# Designing a minibinder for Youngiibacter GCN5

Our target was the N-acetyltransferase GCN5 from Youngiibacter.

Target sequence: MDGYRIVNEPDEGKFFVVTESGERLGEMEYILKDGLITVLHTNLEPVLQGTGMGQKLVDNVADFARDNNFKVNASCFYARKVLAKHADRYADILGPEVEATL

Starting binder: DYEKIKKFEKKLIEILKSYGIDVEEMKSELNSLFKSLRRLVYRLVEGNASDDDIEDYFYEAIDNHGIDKYGPSDELLKELAELFIELVNSIR

Predicted structure:
Amino acid sequence: MDGYRIVNEPDEGKFFVVTESGERLGEMEYILKDGLITVLHTNLEPVLQGTGMGQKLVDNVADFARDNNFKVNASCFYARKVLAKHADRYADILGPEVEATL
Amino acid sequence: DYEKIKKFEKKLIEILKSYGIDVEEMKSELNSLFKSLRRLVYRLVEGNASDDDIEDYFYEAIDNHGIDKYGPSDELLKELAELFIELVNSIR
């Protein structure tokens, strides 16, 4: 959506959806250990729900993994379904937990 | 449309119970989920959302309202998603 940015804050283990004014309206929480990102939770304010922003968050996590030669697992049901459903797009960074669902 | 949504919510709770989920324990999460789903239904109808999109946005809502911490299986969540898809399509 116009006017939103996604920002990775590794010290918090979160990607945030941020407005032009700096307001945080969404997040995707993860842990990173031994080259494996595990997505734990997604939380979007109502204005972002049903808009495709969740998909953009997954894309940003995937790009982070690509940039660092990491793999991506997900315990969060939403992220797991998105990664598995679009496995052709994410094939290079799928972690074992997601690959097992294919 | 009010009656269809009410029927959906009742059925969703029945399905949760049939899988052994303690719905009283998750009452707060269910109330917040239902408020969100009521809003989402009309957005999806107005936007002519595909079944695939409806399913994805349902899973987004499940995660957003913390339902996953009660351990619903993928099978349970798929069944609930199908029920939600039927609701959205019935209102068109």
């Amino acid at each position: 959506m116009d006017g939103y940015r996604i920002v990775n804050e590794p010290d918090e283990g979160k990607f945030f959806v941020v407005t032009e004014s700096g307001e945080r309206l969404g997040e995707m929480e993860y842990i990173l250990k031994d080259g494996l990102i595990t997505v734990l939770h997604t939380n979007l304010e109502p204005v972002l729900q049903g808009t495709g922003m969740g998909q953009k968050l997954v894309d940003n996590v995937a790009d982070f993994a690509r940039d660092n030669n990491f793999k991506v697992n997900a315990s969060c049901f939403y992220a797991r379904k998105v990664l598995a459903k679009h496995a052709d797009r994410y094939a290079d960074i799928l972690g074992p937990e997601v690959e097992a669902t294919l | 449309d009010y009656e269809k949504i009410k029927k959906f919510e009742k059925k969703l709770i029945e399905i949760l119970k049939s899988y052994g989920i303690d719905v009283e324990e998750m009452k707060s999460e269910l109330n917040s989920l239902f408020k969100s789903l009521r809003r989402l239904v009309y957005r999806l109808v107005e936007g002519n959302a595909s079944d695939d999109d409806i399913e994805d946005y349902f899973y987004e809502a499940i995660d957003n309202h913390g339902i996953d911490k009660y351990g619903p299986s993928d099978e349970l969540l798929k069944e609930l998603a199908e029920l939600f898809i039927e609701l959205v399509n019935s209102i068109r």

Every structure and binding effect here was computed by a prediction model rather than measured.

## 1. D52E, D63S, L77Y

We began in the binder's third and fourth helices. D52 formed a salt bridge with target K85, D63 hydrogen-bonded to target T42, and L77 rested against target F77.

Against the starting design, this mutant won on predicted affinity and became the template. E52 kept the bridge and also lay along K85, S63 switched to the backbone of target Y78, and Y77 stayed on F77. Longer reach and aromatic contact may have helped, though no change was tested alone.

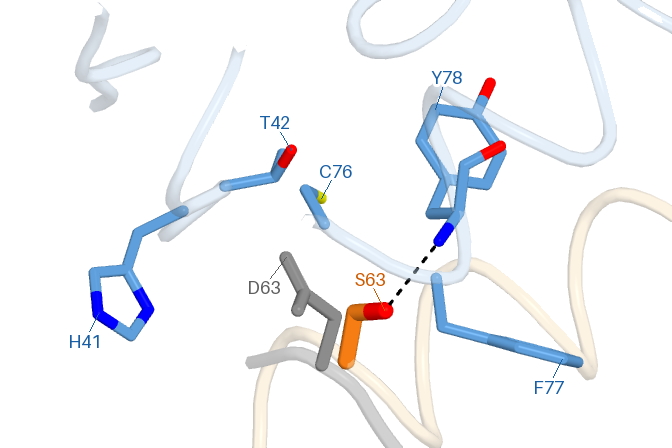
D63S near target T42 and Y78, with the old side chain gray, the new one orange and target residues blue. In every panel, a dashed line is a polar contact in that particular model; only those that persist from model to model count as bonds in the text.

## 2. E60V, N64W

In helix 3, E60 touched target L44 and Y78 and hydrogen-bonded to the G50 backbone. N64 touched target N43 and bonded to the L44 backbone.

These changes greatly weakened predicted affinity, and we kept the template. The model could not place the binder reliably. Valine cannot make side-chain hydrogen bonds, and tryptophan may have been too bulky.

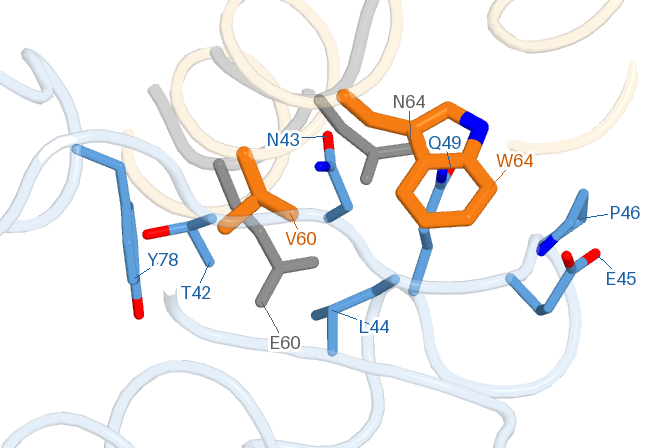
E60V and N64W near target N43, L44 and Y78.

## 3. R39N, E52L

R39, in helix 2, only grazed target P46 and Q49, while E52 paired with target K85.

Under these changes, predicted affinity moved downward, so the template stayed. N39 had no lasting contact, and L52 touched K85 without a salt bridge. Losing that charge pair probably contributed.

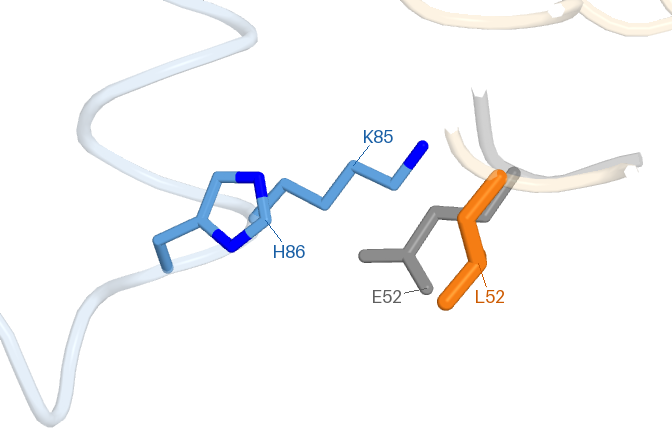
E52L beside target K85 and H86.

## 4. D56G, E60D, N64E

D56 also bridged to target K85, while E60 and N64 bonded to the target backbone at G50 and L44.

Carrying these changes, the binder was expected to attach far less firmly, and we set them aside. No dependable binding position emerged. Glycine removed a charge and may have loosened the helix, while aspartate may have fallen short of G50.

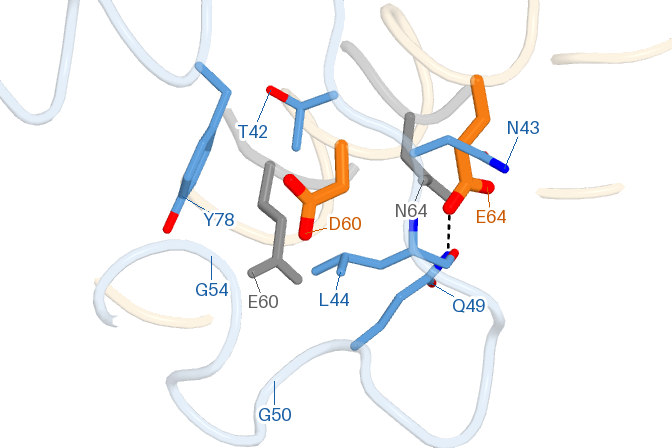
E60D and N64E near target L44, G50 and Y78.

## 5. S36D, N64T

In helix 2, S36 hydrogen-bonded to target Q49. N64 lay against target N43 and L44.

Against the template, this mutant won on predicted affinity and took its place. D36 kept the bond and added close contact with Q49. T64 kept the L44 backbone bond, and its own backbone paired with that of target T42. Compact threonine may have let the helix settle closer to this strand, although D36 could share the credit.

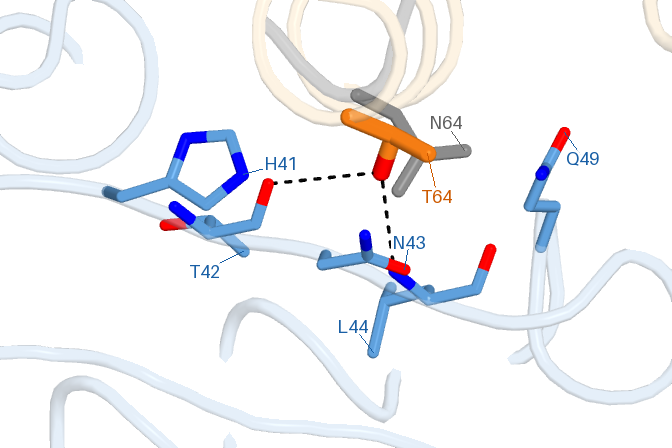
N64T beside target T42, N43 and L44.

## 6. Y57D, K78E

Y57, in helix 3, covered target G50 and G52 and bonded to the G52 backbone. The binder's K78, in helix 4, had no regular partner.

This pair weakened predicted affinity and was dropped. D57 merely brushed G50, while E78 gained a salt bridge with target K81. Glycines leave backbone exposed, which a broad ring probably covered better than aspartate could.

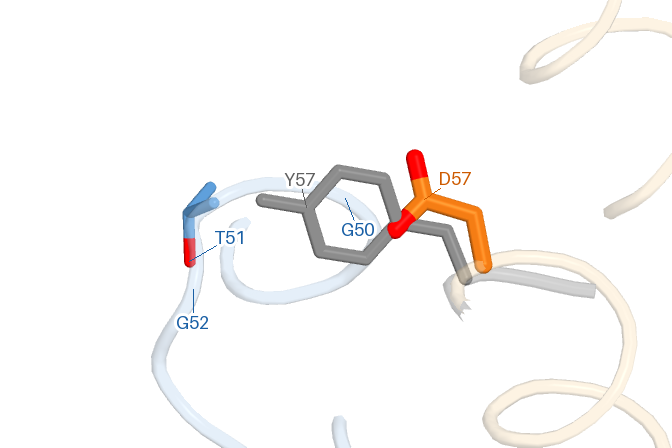
Y57D beside target G50, T51 and G52.

## 7. Y57P, Y59A, D74Y

Y57 covered that glycine loop, its helix neighbor Y59 touched target F77 and K81, and D74, in helix 4, bridged to target R80.

Under these changes, computed affinity fell steeply, leaving the template in place. P57 touched only G50, A59 met target Y78 and K81, and Y74 touched R80 and K81 without charge pairing. The binder's D36 also lost target Q49. Proline may have distorted the helix, compounding these losses.

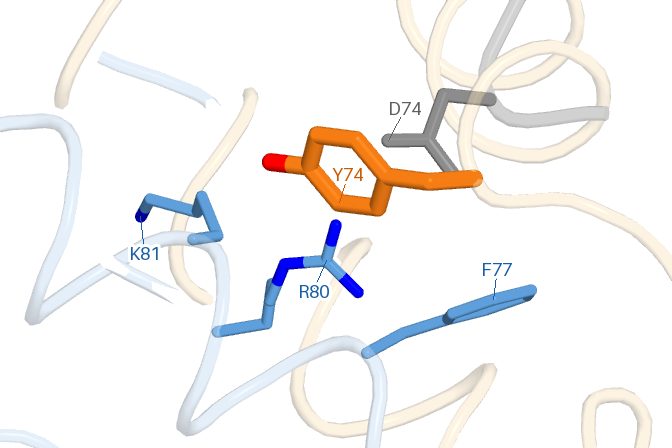
D74Y near target F77, R80 and K81.

## 8. D56E, Y57H, E60D

D56 paired with target K85, while Y57 and E60 bonded to the target backbone around G50 to G54.

With these changes, the binder was predicted to hold far less firmly, and we discarded them. Its placement became uncertain. Every charge was nominally preserved, so side-chain length and shape probably mattered.

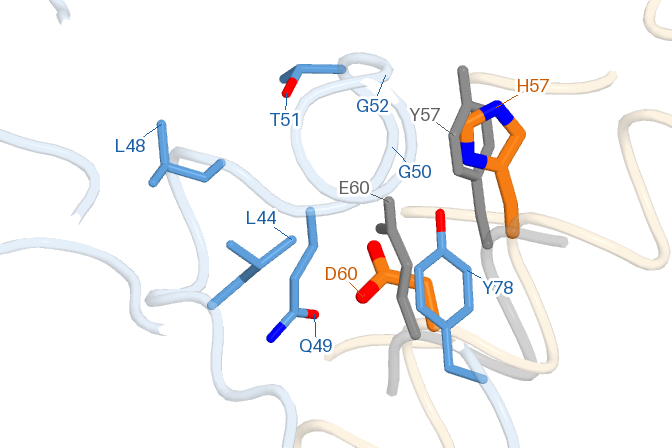
E60D and Y57H near target L44, G50 and G52.

## 9. Y57D, N89K

Y57 lay over target G50 and G52, whereas N89, in helix 4, sat outside the interface.

Against the template, the mutant lost on predicted affinity and went no further. D57 again scarcely reached G50, K89 found no partner, and the binder's R43 lost its bond to the target P46 backbone. The missing tyrosine was the likelier cause.

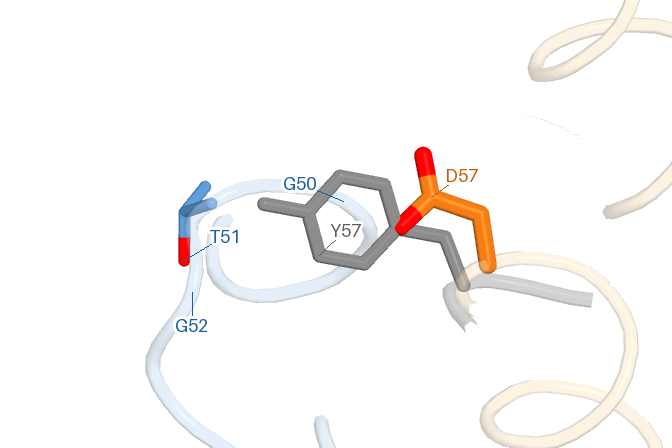
Y57D at the target loop of G50, T51 and G52.

## 10. L12A, L37G, N89K

These residues, in helices 1, 2 and 4 respectively, made no consistent contact with the target.

The changes improved predicted affinity, giving us a new template. None of the new residues engaged the target, but the binder's R43 now lay against target G50 and T51. Trimming the leucines may have shifted helix 2, though the contacts offered no direct explanation.

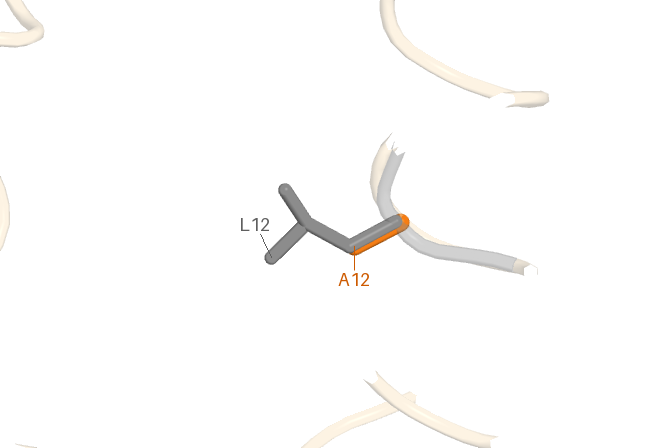
L12A, with no target residue close enough to show.

## 11. Y57D, Y70A, K78E

Y57 now spanned target G50, T51 and G52. The binder's loop residue Y70 and its K78 had no steady partners.

Under these changes, modelled affinity dropped sharply, and the template stood. D57 touched only G50, and A70 remained unengaged. E78 bridged to target K81, but the binder's D74 lost its own bridge there. The new salt bridge thus seemed a mere exchange, while loop coverage shrank.

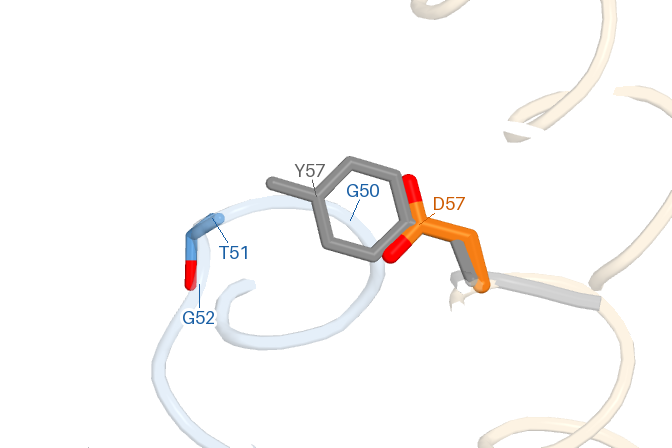
Y57D next to target G50, T51 and G52.

## 12. Y57D, Y77L, K78E

Y57 covered the target's glycine loop, the binder's Y77 leaned on target F77, and K78 was unpaired.

Carrying these changes, the binder was expected to attach much less firmly, so we left them behind. D57 retained only G50, L77 still touched F77, and E78 paired with target K81. The binder's E60 lost its G50 bond. Giving up rings at both sites may have loosened the fit.

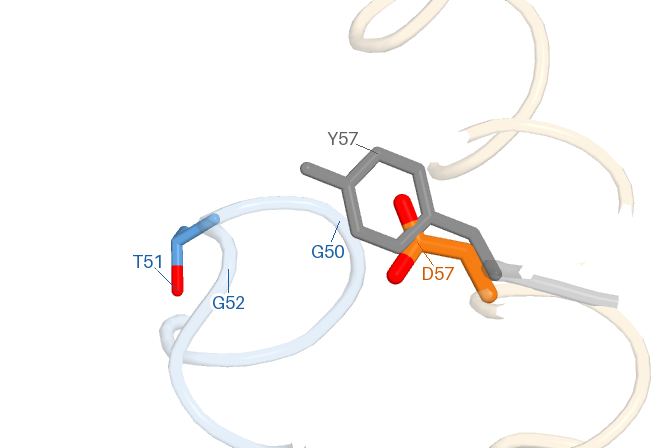
Y57D facing target G50, T51 and G52.

## 13. D36S, S63E, T64Q

D36 touched target P46 and Q49, S63 bonded to the target Y78 backbone, and T64 paired with the target T42 backbone.

Against the template, this mutant lost heavily on predicted affinity and was dropped. S36 kept only its Q49 bond. E63 bonded widely, including to target H41, while Q64 bonded to N43 and L44 but lost the backbone pairing. The binder's E52 also lost its K85 bridge. Despite their added contacts, the longer side chains may have displaced helix 3.

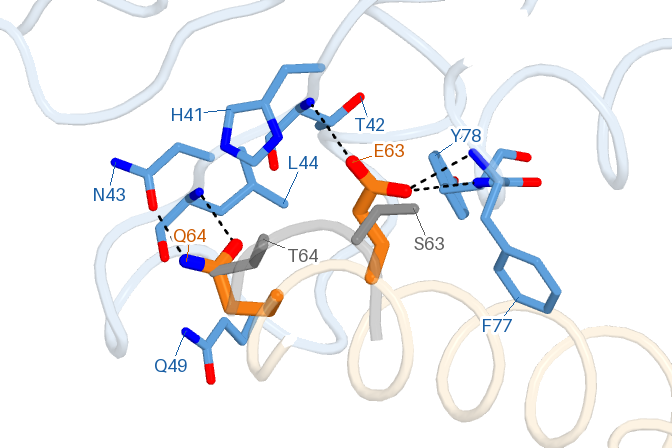
S63E and T64Q near target H41, T42, N43 and Y78.

## 14. Y77L, K78E

The binder's Y77 rested against target F77, and its neighbor K78 had no stable contact.

This pair greatly weakened predicted affinity, so the template remained. L77 still touched F77 and E78 bridged to target K81, while the binder's S63 switched from the target Y78 backbone to T42. Tyrosine may have seated this end better, but K78E had appeared only in losing mutants and could also have been responsible.

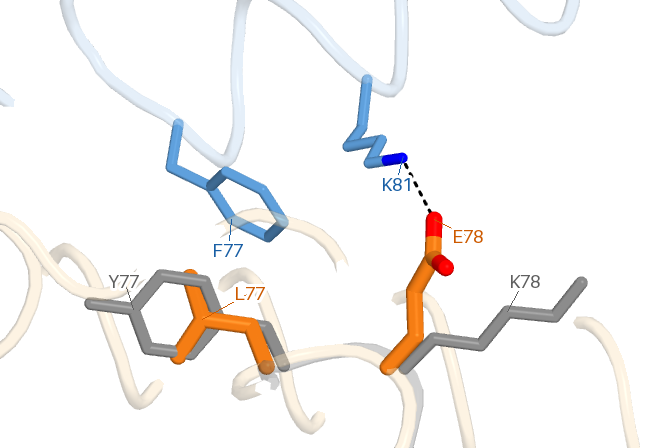
Y77L and K78E beside target F77 and K81.

## 15. E52Q, Y59V, S63E

E52 bridged to target K85, Y59 touched target F77 and K81, and S63 bonded to the target Y78 backbone.

Under these changes, predicted affinity moved far downward, and we kept the template. Q52 lost the bridge, V59 added contact with Y78, and E63 reached target H41. The binder's T64 lost its backbone pairing with T42, again suggesting crowding, here alongside a lost charge.

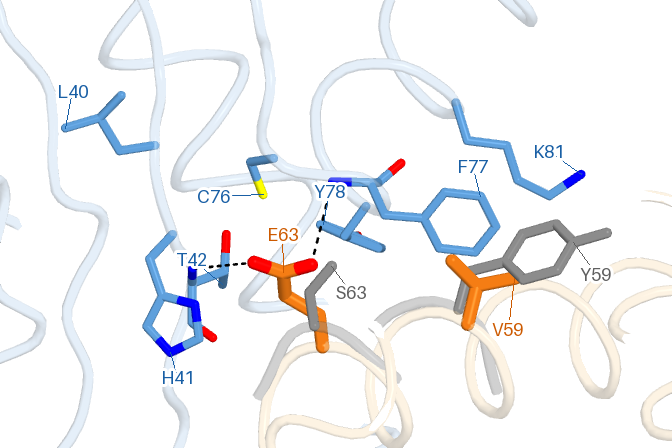
S63E and Y59V near target H41, F77, Y78 and K81.

## 16. E52F, D74E

E52 paired with target K85, and D74 with target R80 and K81.

With these changes, the binder was predicted to grip far less firmly, and neither was kept. F52 touched K85 but could not complement its charge. E74 kept K81 and touched target F77, but lost R80. Poorer charge pairing was the likely cause.

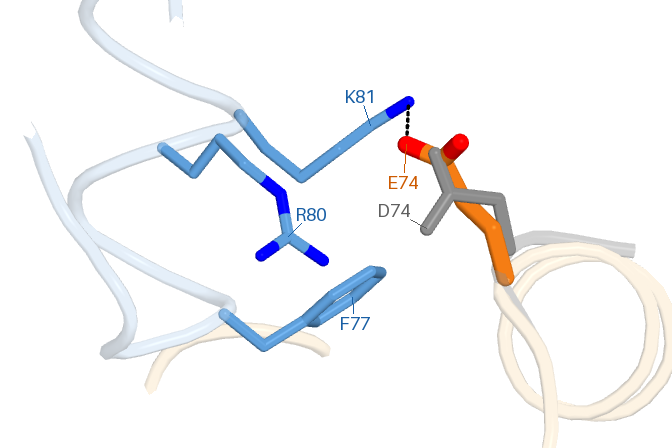
D74E near target F77, R80 and K81.

## 17. D36S, R39V

In helix 2, D36 touched target P46 and Q49, and R39 also leaned on P46.

Against the template, the mutant lost on predicted affinity and was set aside. S36 kept only the Q49 bond, V39 lost contact, and the binder's R43 let go of target V47, G50 and T51. The original pair probably steadied this helix against the target.

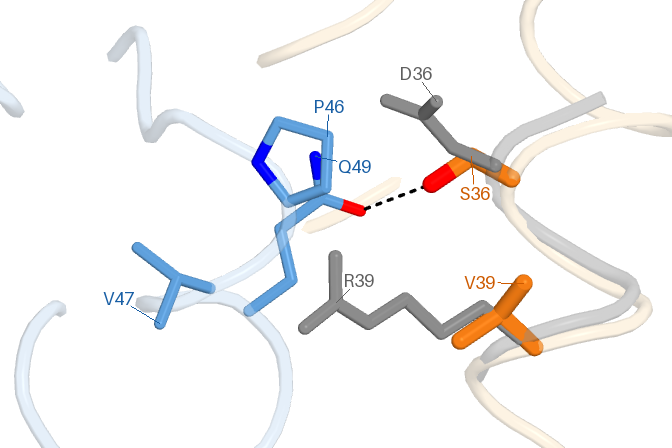
D36S and R39V near target P46, V47 and Q49.

## 18. Y59W, E60G, D68E

Y59 touched target F77 and K81, E60 bonded to the target G50 and G54 backbones, and loop residue D68 bonded to the F77 backbone.

These changes severely weakened predicted affinity, and the template stayed. The model found no reliable placement, as in every mutant that replaced E60. That pointed to this glutamate as an anchor, although it was never changed alone.

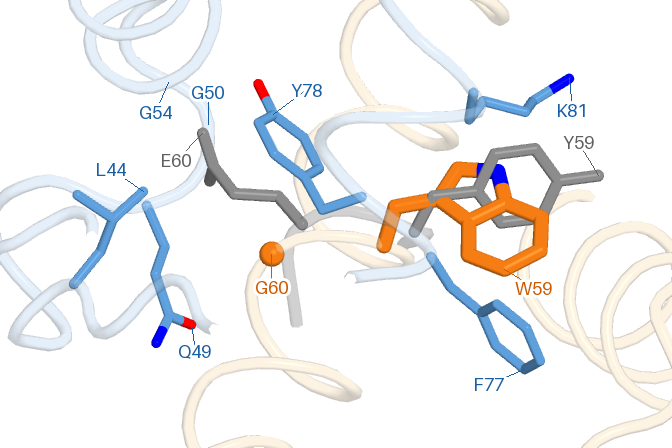
E60G and Y59W near target G50, G54, F77 and K81.

## What the predictions favored

The best design was mutant 10, carrying L12A, S36D, L37G, D52E, D63S, N64T, L77Y and N89K. Its interface was modelled confidently, and its predicted affinity was far above the starting design's.

Final binder: DYEKIKKFEKKAIEILKSYGIDVEEMKSELNSLFKDGRRLVYRLVEGNASDEDIEDYFYEAISTHGIDKYGPSDELYKELAELFIELVKSIR

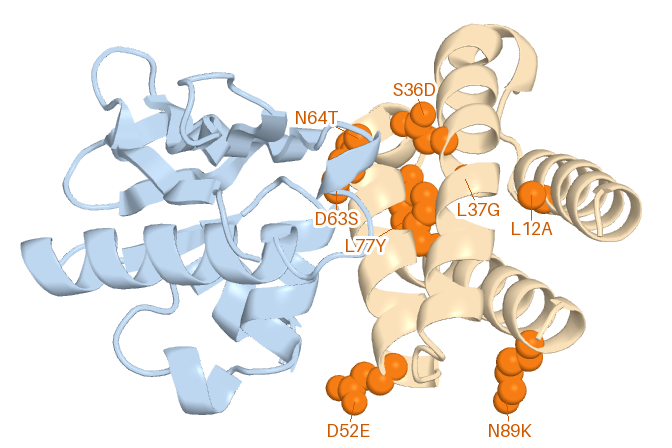
The final complex, with the target pale blue, the binder pale orange and side chains that differ from the start as orange spheres.

The predictions favored a binder whose third helix carried the interface. They preferred glutamate at 60 to reach the target backbone at G50 and G54, tyrosine at 57 to cover the glycine loop, and small polar residues at 63 and 64 beside target Y78 and T42 to L44. Acidic E52, D56 and D74 complemented target K85, R80 and K81. The binder's Y59, D68 and Y77 surrounded target F77, while its D36, R39 and R43 held the target stretch from P46 to T51.

With the caution that changes always came in groups, the predictions argued against replacing E60 or Y57, removing the charge at 52, putting long side chains at 63 or 64, and placing glutamate at 78, even when new contacts appeared.